# Designing a minibinder against a bacterial MOSC domain-containing protein

Target sequence: MMEITATLRSVHTGNNEDYSKPPSPWIEVDLEGFPGDKHRGFQRTAQSWDSEPTGTPRRNERQWSGVSVEELETIRARLDLREPLTATTLGANICVEGIPHFSQLPRGTKLCFPSGAVLLVEENNPPCTWMADQIVAQHTTRSGKPVAGKMFPKYAMGLRGLVGVVDVPGAIQPDESLIVKLCAPTD

Starting binder: MLTRSQKMDKLWDEMFNIFLEKAEEEKGGEELTFEEYDEFIKKFSKLMWKLMFENPEEFDELIK

Predicted structure:
């Protein structure tokens, strides 16, 4: 089994309408996800892109979203942003550092924390145009040109992060180490 | 001296560019659509993780 040691840089939760999630000093996660979070729950309502009929309940595979320091910096540089691109702005619940190609971790990969908490990776989180509006509203460019918000989906494809579920409850907090237990990809 | 993670990143980026270039060649030189690019990334990442997971000694030799 392949393992990577990494660092949890920040944790976030929130129910804001613009999906922003402010940082927290620690979070106690449970089997429904992150307390107080907009995406909390065992179930979610199926959308038009899901295989289930729109409007019906389905399993919530998106209890959390995560981003990495490295991938955020790549997107920042591609968009020429002067200010950092943050987990708060992207509405992520966790920001990690030290995981190469975090957004491409295989489904079934486990993020294991010192408390015994485990976050299970479900799926890549593709970038969308709704997020681009938030980035444009909060950033300027180093060149002085307008932020190229229309380019965000292209520049962030494969770098926007992951979504998943809580597999084992426990506390998580900034600056603690985590063990990434990779799952072999299925064909 | 680069760490194993840094060496992995370097190989990953080099292979990504090669495979993307070939995918665009198969499309007649046109850029991939969002859906095509998303699928390409998913397939490519599965291949890279499979290489590392199933053949760690061969992978370590490649990144020396």
């Amino acid at each position: 089994m392949m393992e990577i040691t990494a660092t949890l840089r920040s944790v976030h939760t929130g129910n804001n309408e613009d999906y922003s999630k402010p940082p927290s000093p620690w979070i106690e996660v449970d089997l429904e996800g992150f307390p107080g979070d907009k995406h909390r729950g065992f179930q979610r309502t199926a959308q038009s892109w899901d295989s289930e009929p729109t409007g019906t309940p389905r399993r919530n595979e998106r209890q959390w979203s995560g981003v990495s320091v490295e991938e955020l910096e790549t997107i920042r540089a591609r968009l020429d942003l002067r200010e950092p691109l943050t987990a708060t702005t992207l509405g992520a619940n966790i920001c990690v550092e030290g995981i190469p190609h975090f957004s491409q971790l295989p489904r079934g990969t486990k993020l294991c924390f010192p408390s015994g908490a485990v976050l299970l990776v479900e799926e890549n989180n593709p970038p969308c145009t709704w997020m681009a509006d938030q980035i444009v509203a909060q950033h300027t460019t180093r060149s002085g040109k307008p932020v190229a918000g229309k380019m965000f989906p292209k520049y962030a494809m494969g770098l926007r992060g992951l979504v998943g579920v809580v597999d084992v409850p426990g506390a998580i907090q900034p600056d603690e180490s985590l063990i990434v237990k990779l799952c072999a990809p299925t064909d | 001296m680069l760490t194993r993670s840094q060496k992995m990143d370097k190989l990953w980026d080099e292979m990504f560019n090669i495979f993307l270039e070939k995918a665009e060649e198969e499309k007649g030189g046109e850029e991939l659509t969002f859906e095509e690019y998303d699928e390409f990334i998913k397939k490519f990442s599965k291949l890279m993780w499979k290489l590392m997971f199933e053949n760690p000694e061969e992978f370590d030799e490649l990144i020396k």

All structures and binding effects here are computed, not measured.

## Step 1

Problem: Are glutamine in place of the binder's Phe16 and leucine in place of Tyr37 likely to hurt the interaction?

Solution: No, they should help, and this becomes the current lead. The starting binder has no reliable placement. Now Gln16, in the first helix, grazes target Gln104, while Leu37, in the second, rests against target Met157. That greasy pairing may help, but neither mutation is tested alone.

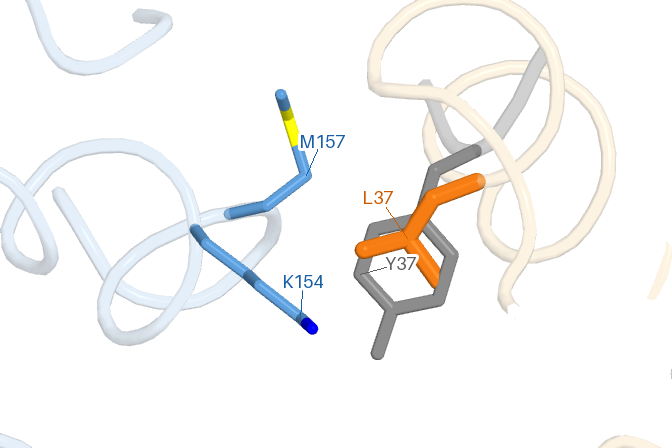
Leucine (orange) in place of Tyr37 (gray), near target Lys154 and Met157 (blue). Only one of the repeated predictions is pictured each time, with dashes for its possible hydrogen bonds; only those that persist from model to model count as bonds in the text.

## Step 2

Problem: Could phenylalanine in place of Asp9 give the binder a tighter hold?

Solution: No, the predicted hold stays similar, so the current lead stands. Asp9 touches target Pro100 and hydrogen-bonds to the His101 backbone. The ring loses that bond but contacts target Ile4, Ile99, Pro100 and His101, perhaps an even trade.

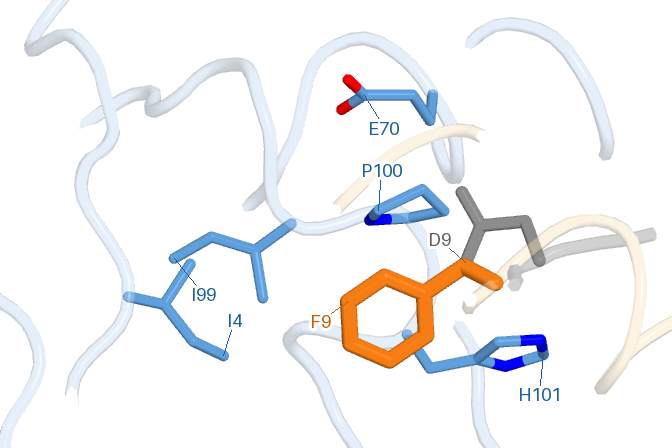
Phenylalanine in place of Asp9, near target Ile4, Ile99, Pro100 and His101.

## Step 3

Problem: Predict the consequence of valine in place of Ile41 and tyrosine in place of Phe53 for target engagement.

Solution: Probably little change, and neither is kept. Both sit in the second helix. Valine preserves contact with target Gln104 and Met157. Tyrosine adds a hydrogen bond to the target's Met1 backbone but leaves Leu182 and Cys183.

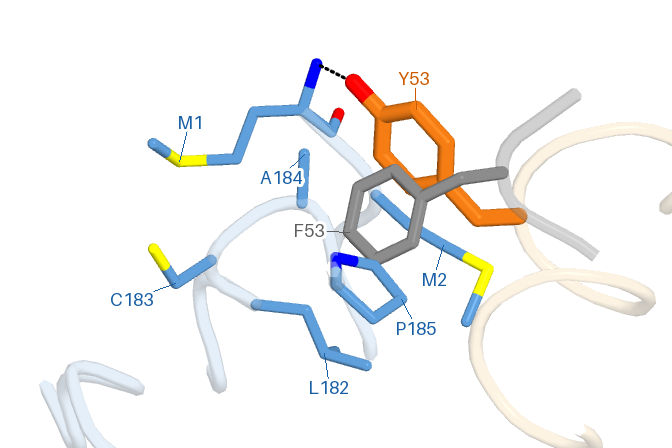
Tyrosine in place of Phe53, near target Met1, Met2 and Leu182 through Pro185.

## Step 4

Problem: Would asparagine in place of Asp13 and tyrosine in place of Phe34 harm binding?

Solution: No, predicted binding improves, and both are kept. Position 13 still only brushes target His101. Tyr34 retains the ring's contacts with target Pro153 and Met157 and adds a hydrogen bond to the Pro127 backbone, a plausible but unproven source of the gain.

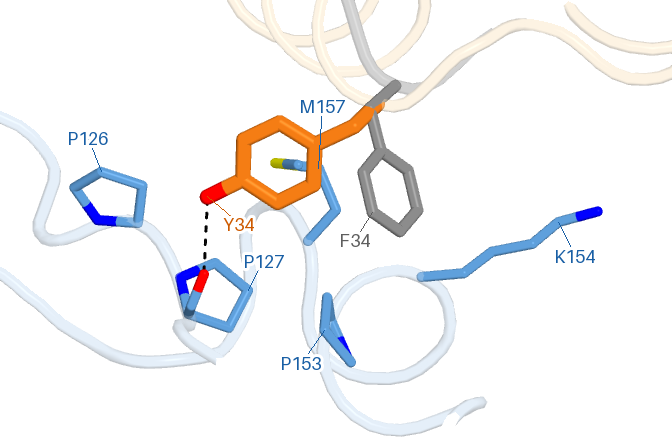
Tyrosine in place of Phe34, near target Pro127, Pro153 and Met157.

## Step 5

Problem: Could histidine in place of Trp12 and isoleucine in place of Tyr34 tighten the grip?

Solution: No, the modelled grip loosens, and both are dropped. His12 keeps contact with target His101 and adds a hydrogen bond. Ile34 loses the bond to target Pro127 and only skims Pro153, Lys154 and Met157. Losing either large ring could be responsible.

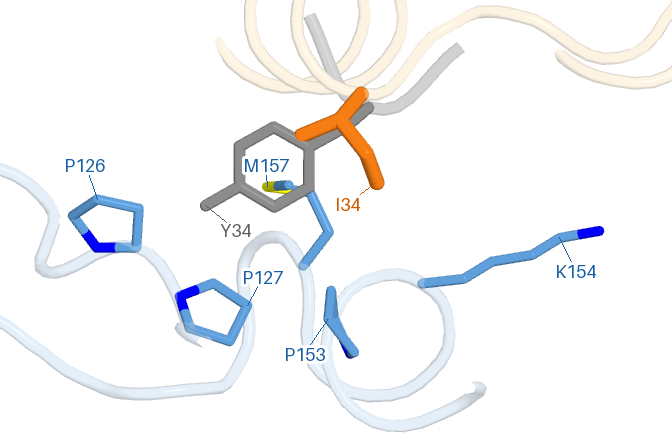
Isoleucine in place of Tyr34, near target Pro127, Pro153, Lys154 and Met157.

## Step 6

Problem: What does isoleucine in place of Met8 do to engagement?

Solution: It probably strengthens it, and joins the current lead. Both side chains lie against target Pro100, but binder Ser5 now hydrogen-bonds to the target's Gly98 backbone, and Asn13 to its His101. The stiffer, branched side chain may seat the first helix better.

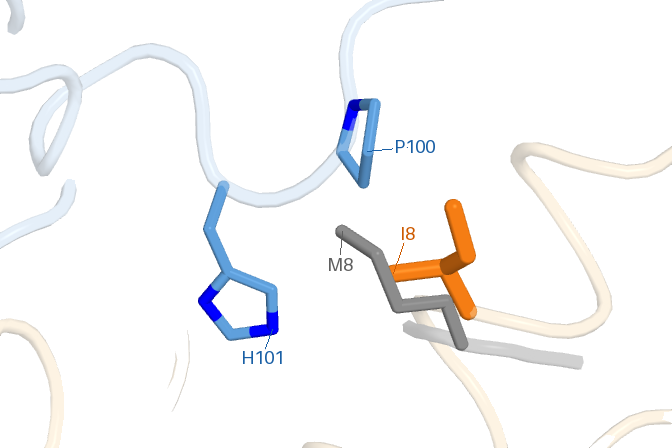
Isoleucine in place of Met8, beside target Pro100 and His101.

## Step 7

Problem: Are alanine in place of Ser45 and isoleucine in place of Met52 likely to weaken the interaction?

Solution: No, it probably stays about the same, and neither is adopted. Ala45 gives up a hydrogen bond to target Gln104 but still touches it, suggesting the bond is dispensable. Ile52 preserves the hydrophobic contact with target Met2.

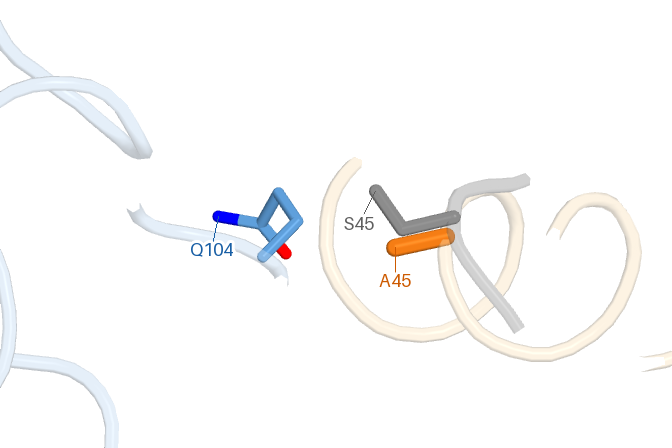
Alanine in place of Ser45, beside target Gln104.

## Step 8

Problem: Could alanine in place of Ser5 and histidine in place of Trp12 firm up the hold?

Solution: No, a looser hold is predicted, so the current lead stays. Ala5 trades a backbone hydrogen bond with target Gly98 for packing. His12 bonds to target His101 but loses tryptophan's contact with Gln104. Binder Asn13 and Ser45 also lose hydrogen bonds, while Glu24 gains a salt bridge to target Lys154.

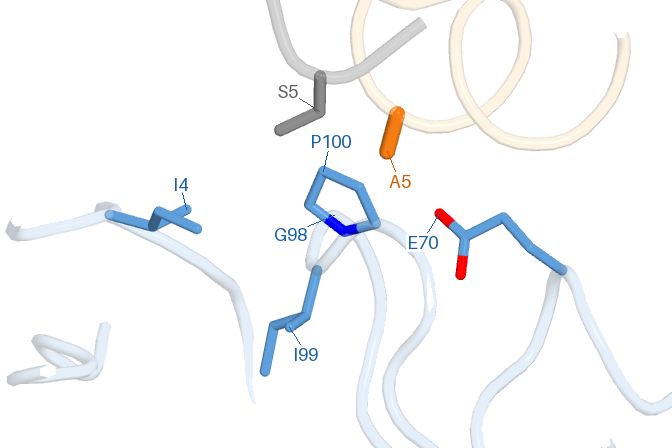
Alanine in place of Ser5, near target Gly98, Ile99 and Pro100.

## Step 9

Problem: Predict how threonine in place of Ser45 and isoleucine in place of Lys46 affect engagement.

Solution: It is probably much weaker, and both are discarded. Thr45 keeps serine's contacts with target Gln104, while Ile46 loses lysine's faint touch on the target's tail. Binder Ser5 and Asn13 lose their hydrogen bonds. Two side chains branched close to the backbone may strain the second helix.

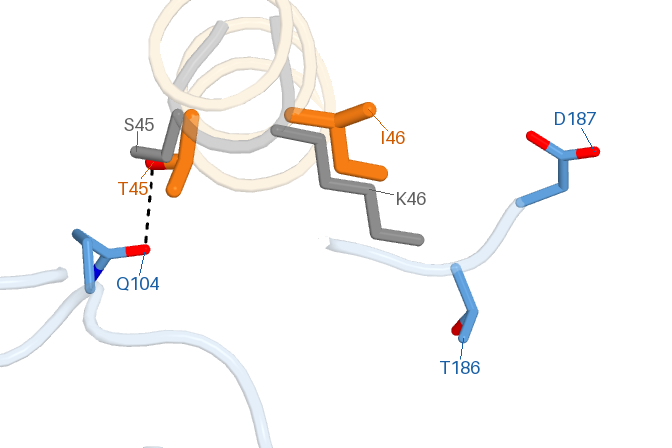
Threonine in place of Ser45 and isoleucine in place of Lys46, near target Gln104, Thr186 and Asp187.

## Step 10

Problem: Would aspartate in place of Asn13 and alanine in place of Ser45 hurt the interaction?

Solution: No, they should help, and both are carried forward. The restored Asp13 keeps the hydrogen bond to target His101, which its charge might reinforce. Ala45 again touches target Gln104 without a hydrogen bond and may steady the helix. The credit cannot be divided.

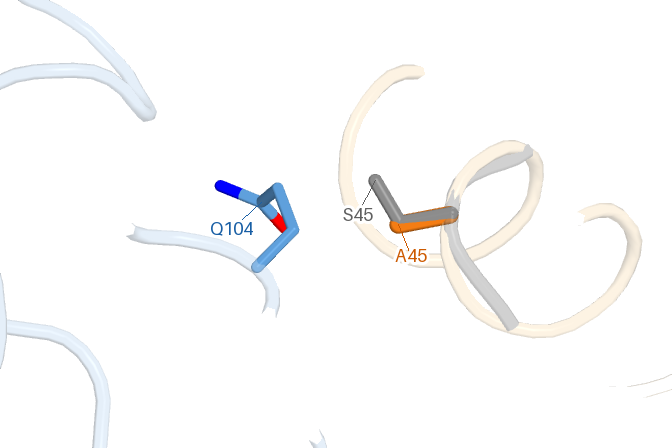
Alanine in place of Ser45, next to target Gln104.

## Step 11

Problem: Could alanine in place of Ser5 and asparagine in place of Asp9 give a tighter hold?

Solution: Yes, the computed hold tightens, and both enter the current lead. Ala5 nestles against target Gly98 and Pro100, losing serine's hydrogen bond. Asn9 keeps its bond to the target's His101 backbone and now packs against that residue too. Binder Trp49 and Phe53 also gain contacts. This casts suspicion on histidine, rather than alanine, in step 8.

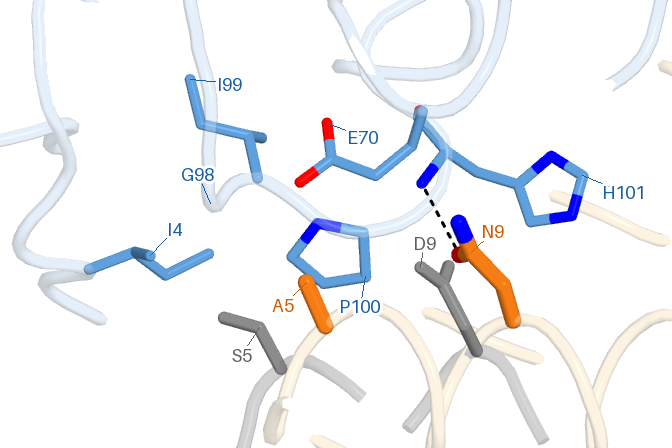
Alanine in place of Ser5 and asparagine in place of Asp9, near target Gly98, Pro100 and His101.

## Step 12

Problem: What do histidine in place of Trp12 and alanine in place of Leu47 mean for engagement?

Solution: Probably a large loss, and neither survives. His12 bonds to target His101 but leaves Gln104, and binder Asp13 loses its bond to His101. New polar contacts along the second helix apparently cannot compensate. Position 47 has no lasting target contact either way, though a smaller side chain could loosen the fold.

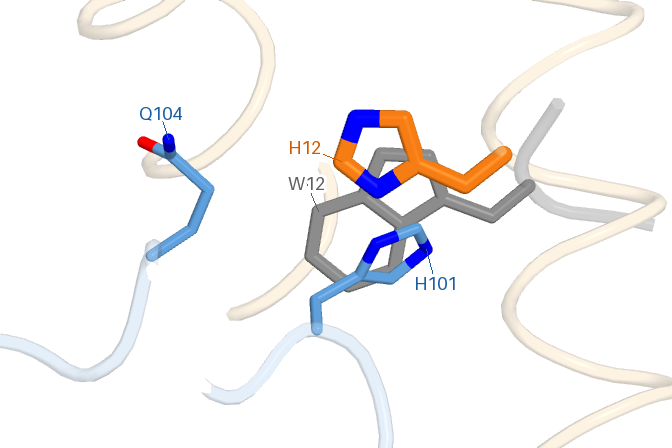
Histidine in place of Trp12, near target His101 and Gln104.

## Step 13

Problem: Are phenylalanine in place of Leu51 and valine in place of Ile63 likely to impair binding?

Solution: No, binding is probably about the same, and the current lead is retained. These positions, in the second and third helices, remain hydrophobic and make no sustained target contact before or after.

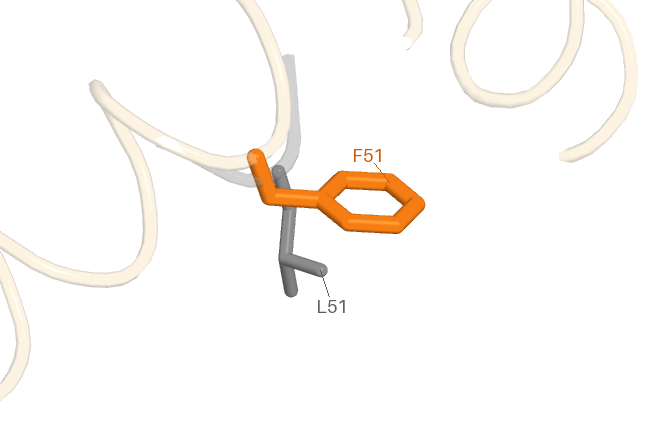
Phenylalanine in place of Leu51, with no target residue close enough to show.

## Step 14

Problem: Could histidine in place of Trp12 and lysine in place of Glu30 improve the grip?

Solution: No, a far looser grip is expected, and both are rejected. Loop position 30 reverses charge without any steady target contact. His12 again gains a bond to target His101 and loses Gln104. Every pairing with His12 fares worse, suggesting that tryptophan's broad ring is worth more than that bond.

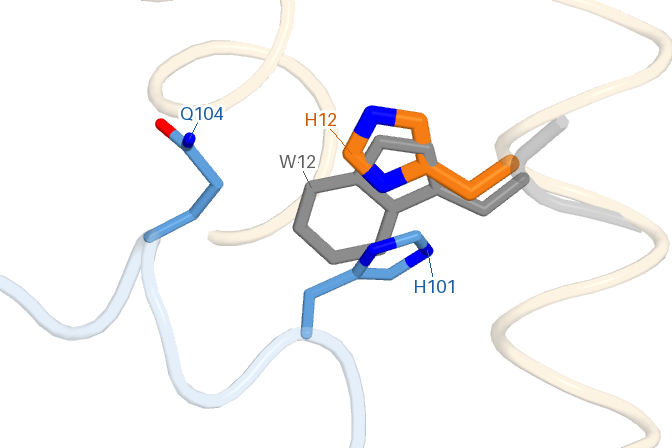
Histidine in place of Trp12, beside target His101 and Gln104.

## Step 15

Problem: Predict the effect of leucine in place of Arg4 and aspartate in place of Thr33 on engagement.

Solution: Probably much weaker engagement, so the current lead remains. Neither position, in the first helix and the following loop, contacts the target consistently before or after. Binder Trp49 loses target Ile4 and Tyr34 regains its bond to target Pro127, which hardly explains so large a drop.

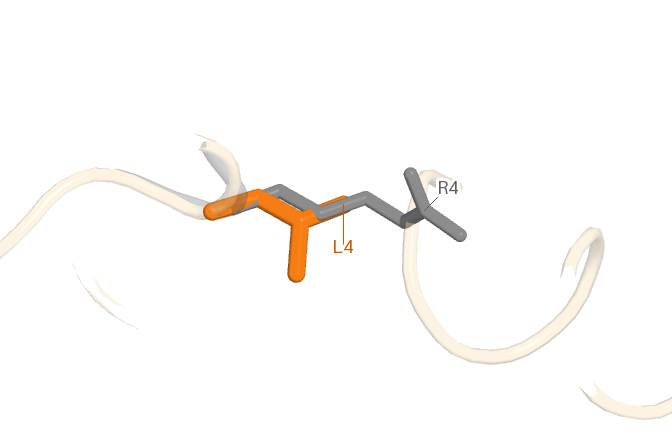
Leucine in place of Arg4, with no target residue near enough to draw.

## Step 16

Problem: Would lysine in place of Asp38 hurt the interaction?

Solution: No, it probably stays similar, and the mutation is not kept. The longer lysine still touches target Met157 and also reaches Pro126. Charge seems to matter little at this second-helix position.

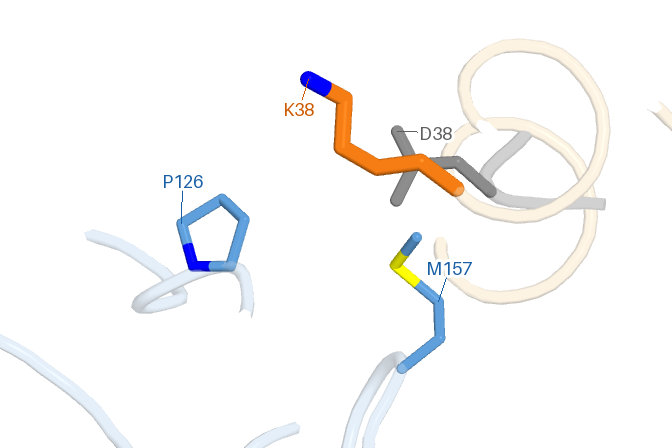
Lysine in place of Asp38, near target Pro126 and Met157.

## What this target wants

The best design comes from step 11, with a confidently modelled interface and far better predicted binding than the start.

Final binder: MLTRAQKINKLWDEMQNIFLEKAEEEKGGEELTYEELDEFIKKFAKLMWKLMFENPEEFDELIK

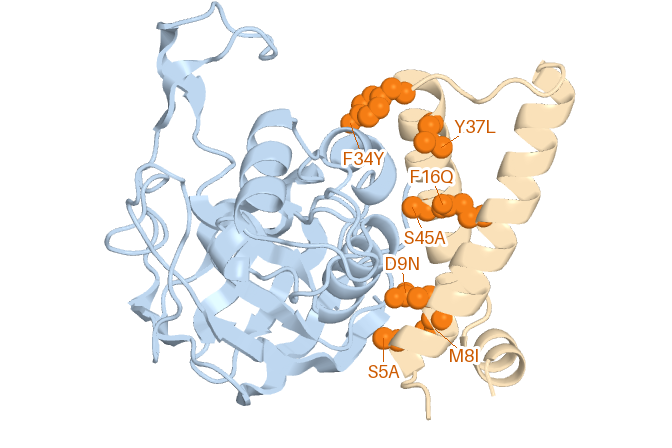
The final complex, with the target pale blue, the binder pale orange and side chains that differ from the start as orange spheres.

Along the target's Gly98–Gln104 loop, the predictions favor a small Ala5 and branched Ile8 against Pro100, Asn9 and Asp13 hydrogen-bonding to His101, and a broad Trp12 spanning His101 and Gln104. A small Ala45 also suits Gln104.

Around target Met157, they favor an aromatic Tyr34 and aliphatic Leu37 and Ile41, with either charge tolerated at position 38. Binder Glu31 pairs with target Lys154. Trp49 fills a largely hydrophobic patch including target Ile4, Leu105, Pro106 and Leu182, while Phe53 covers the target's chain ends. Glu31 and Trp49 are never varied, so their importance is inferred from contacts.

The predictions argue against histidine at position 12 and against the pairs Thr45 with Ile46 and Leu4 with Asp33. They give no reason to add hydrogen bonds at the expense of packing.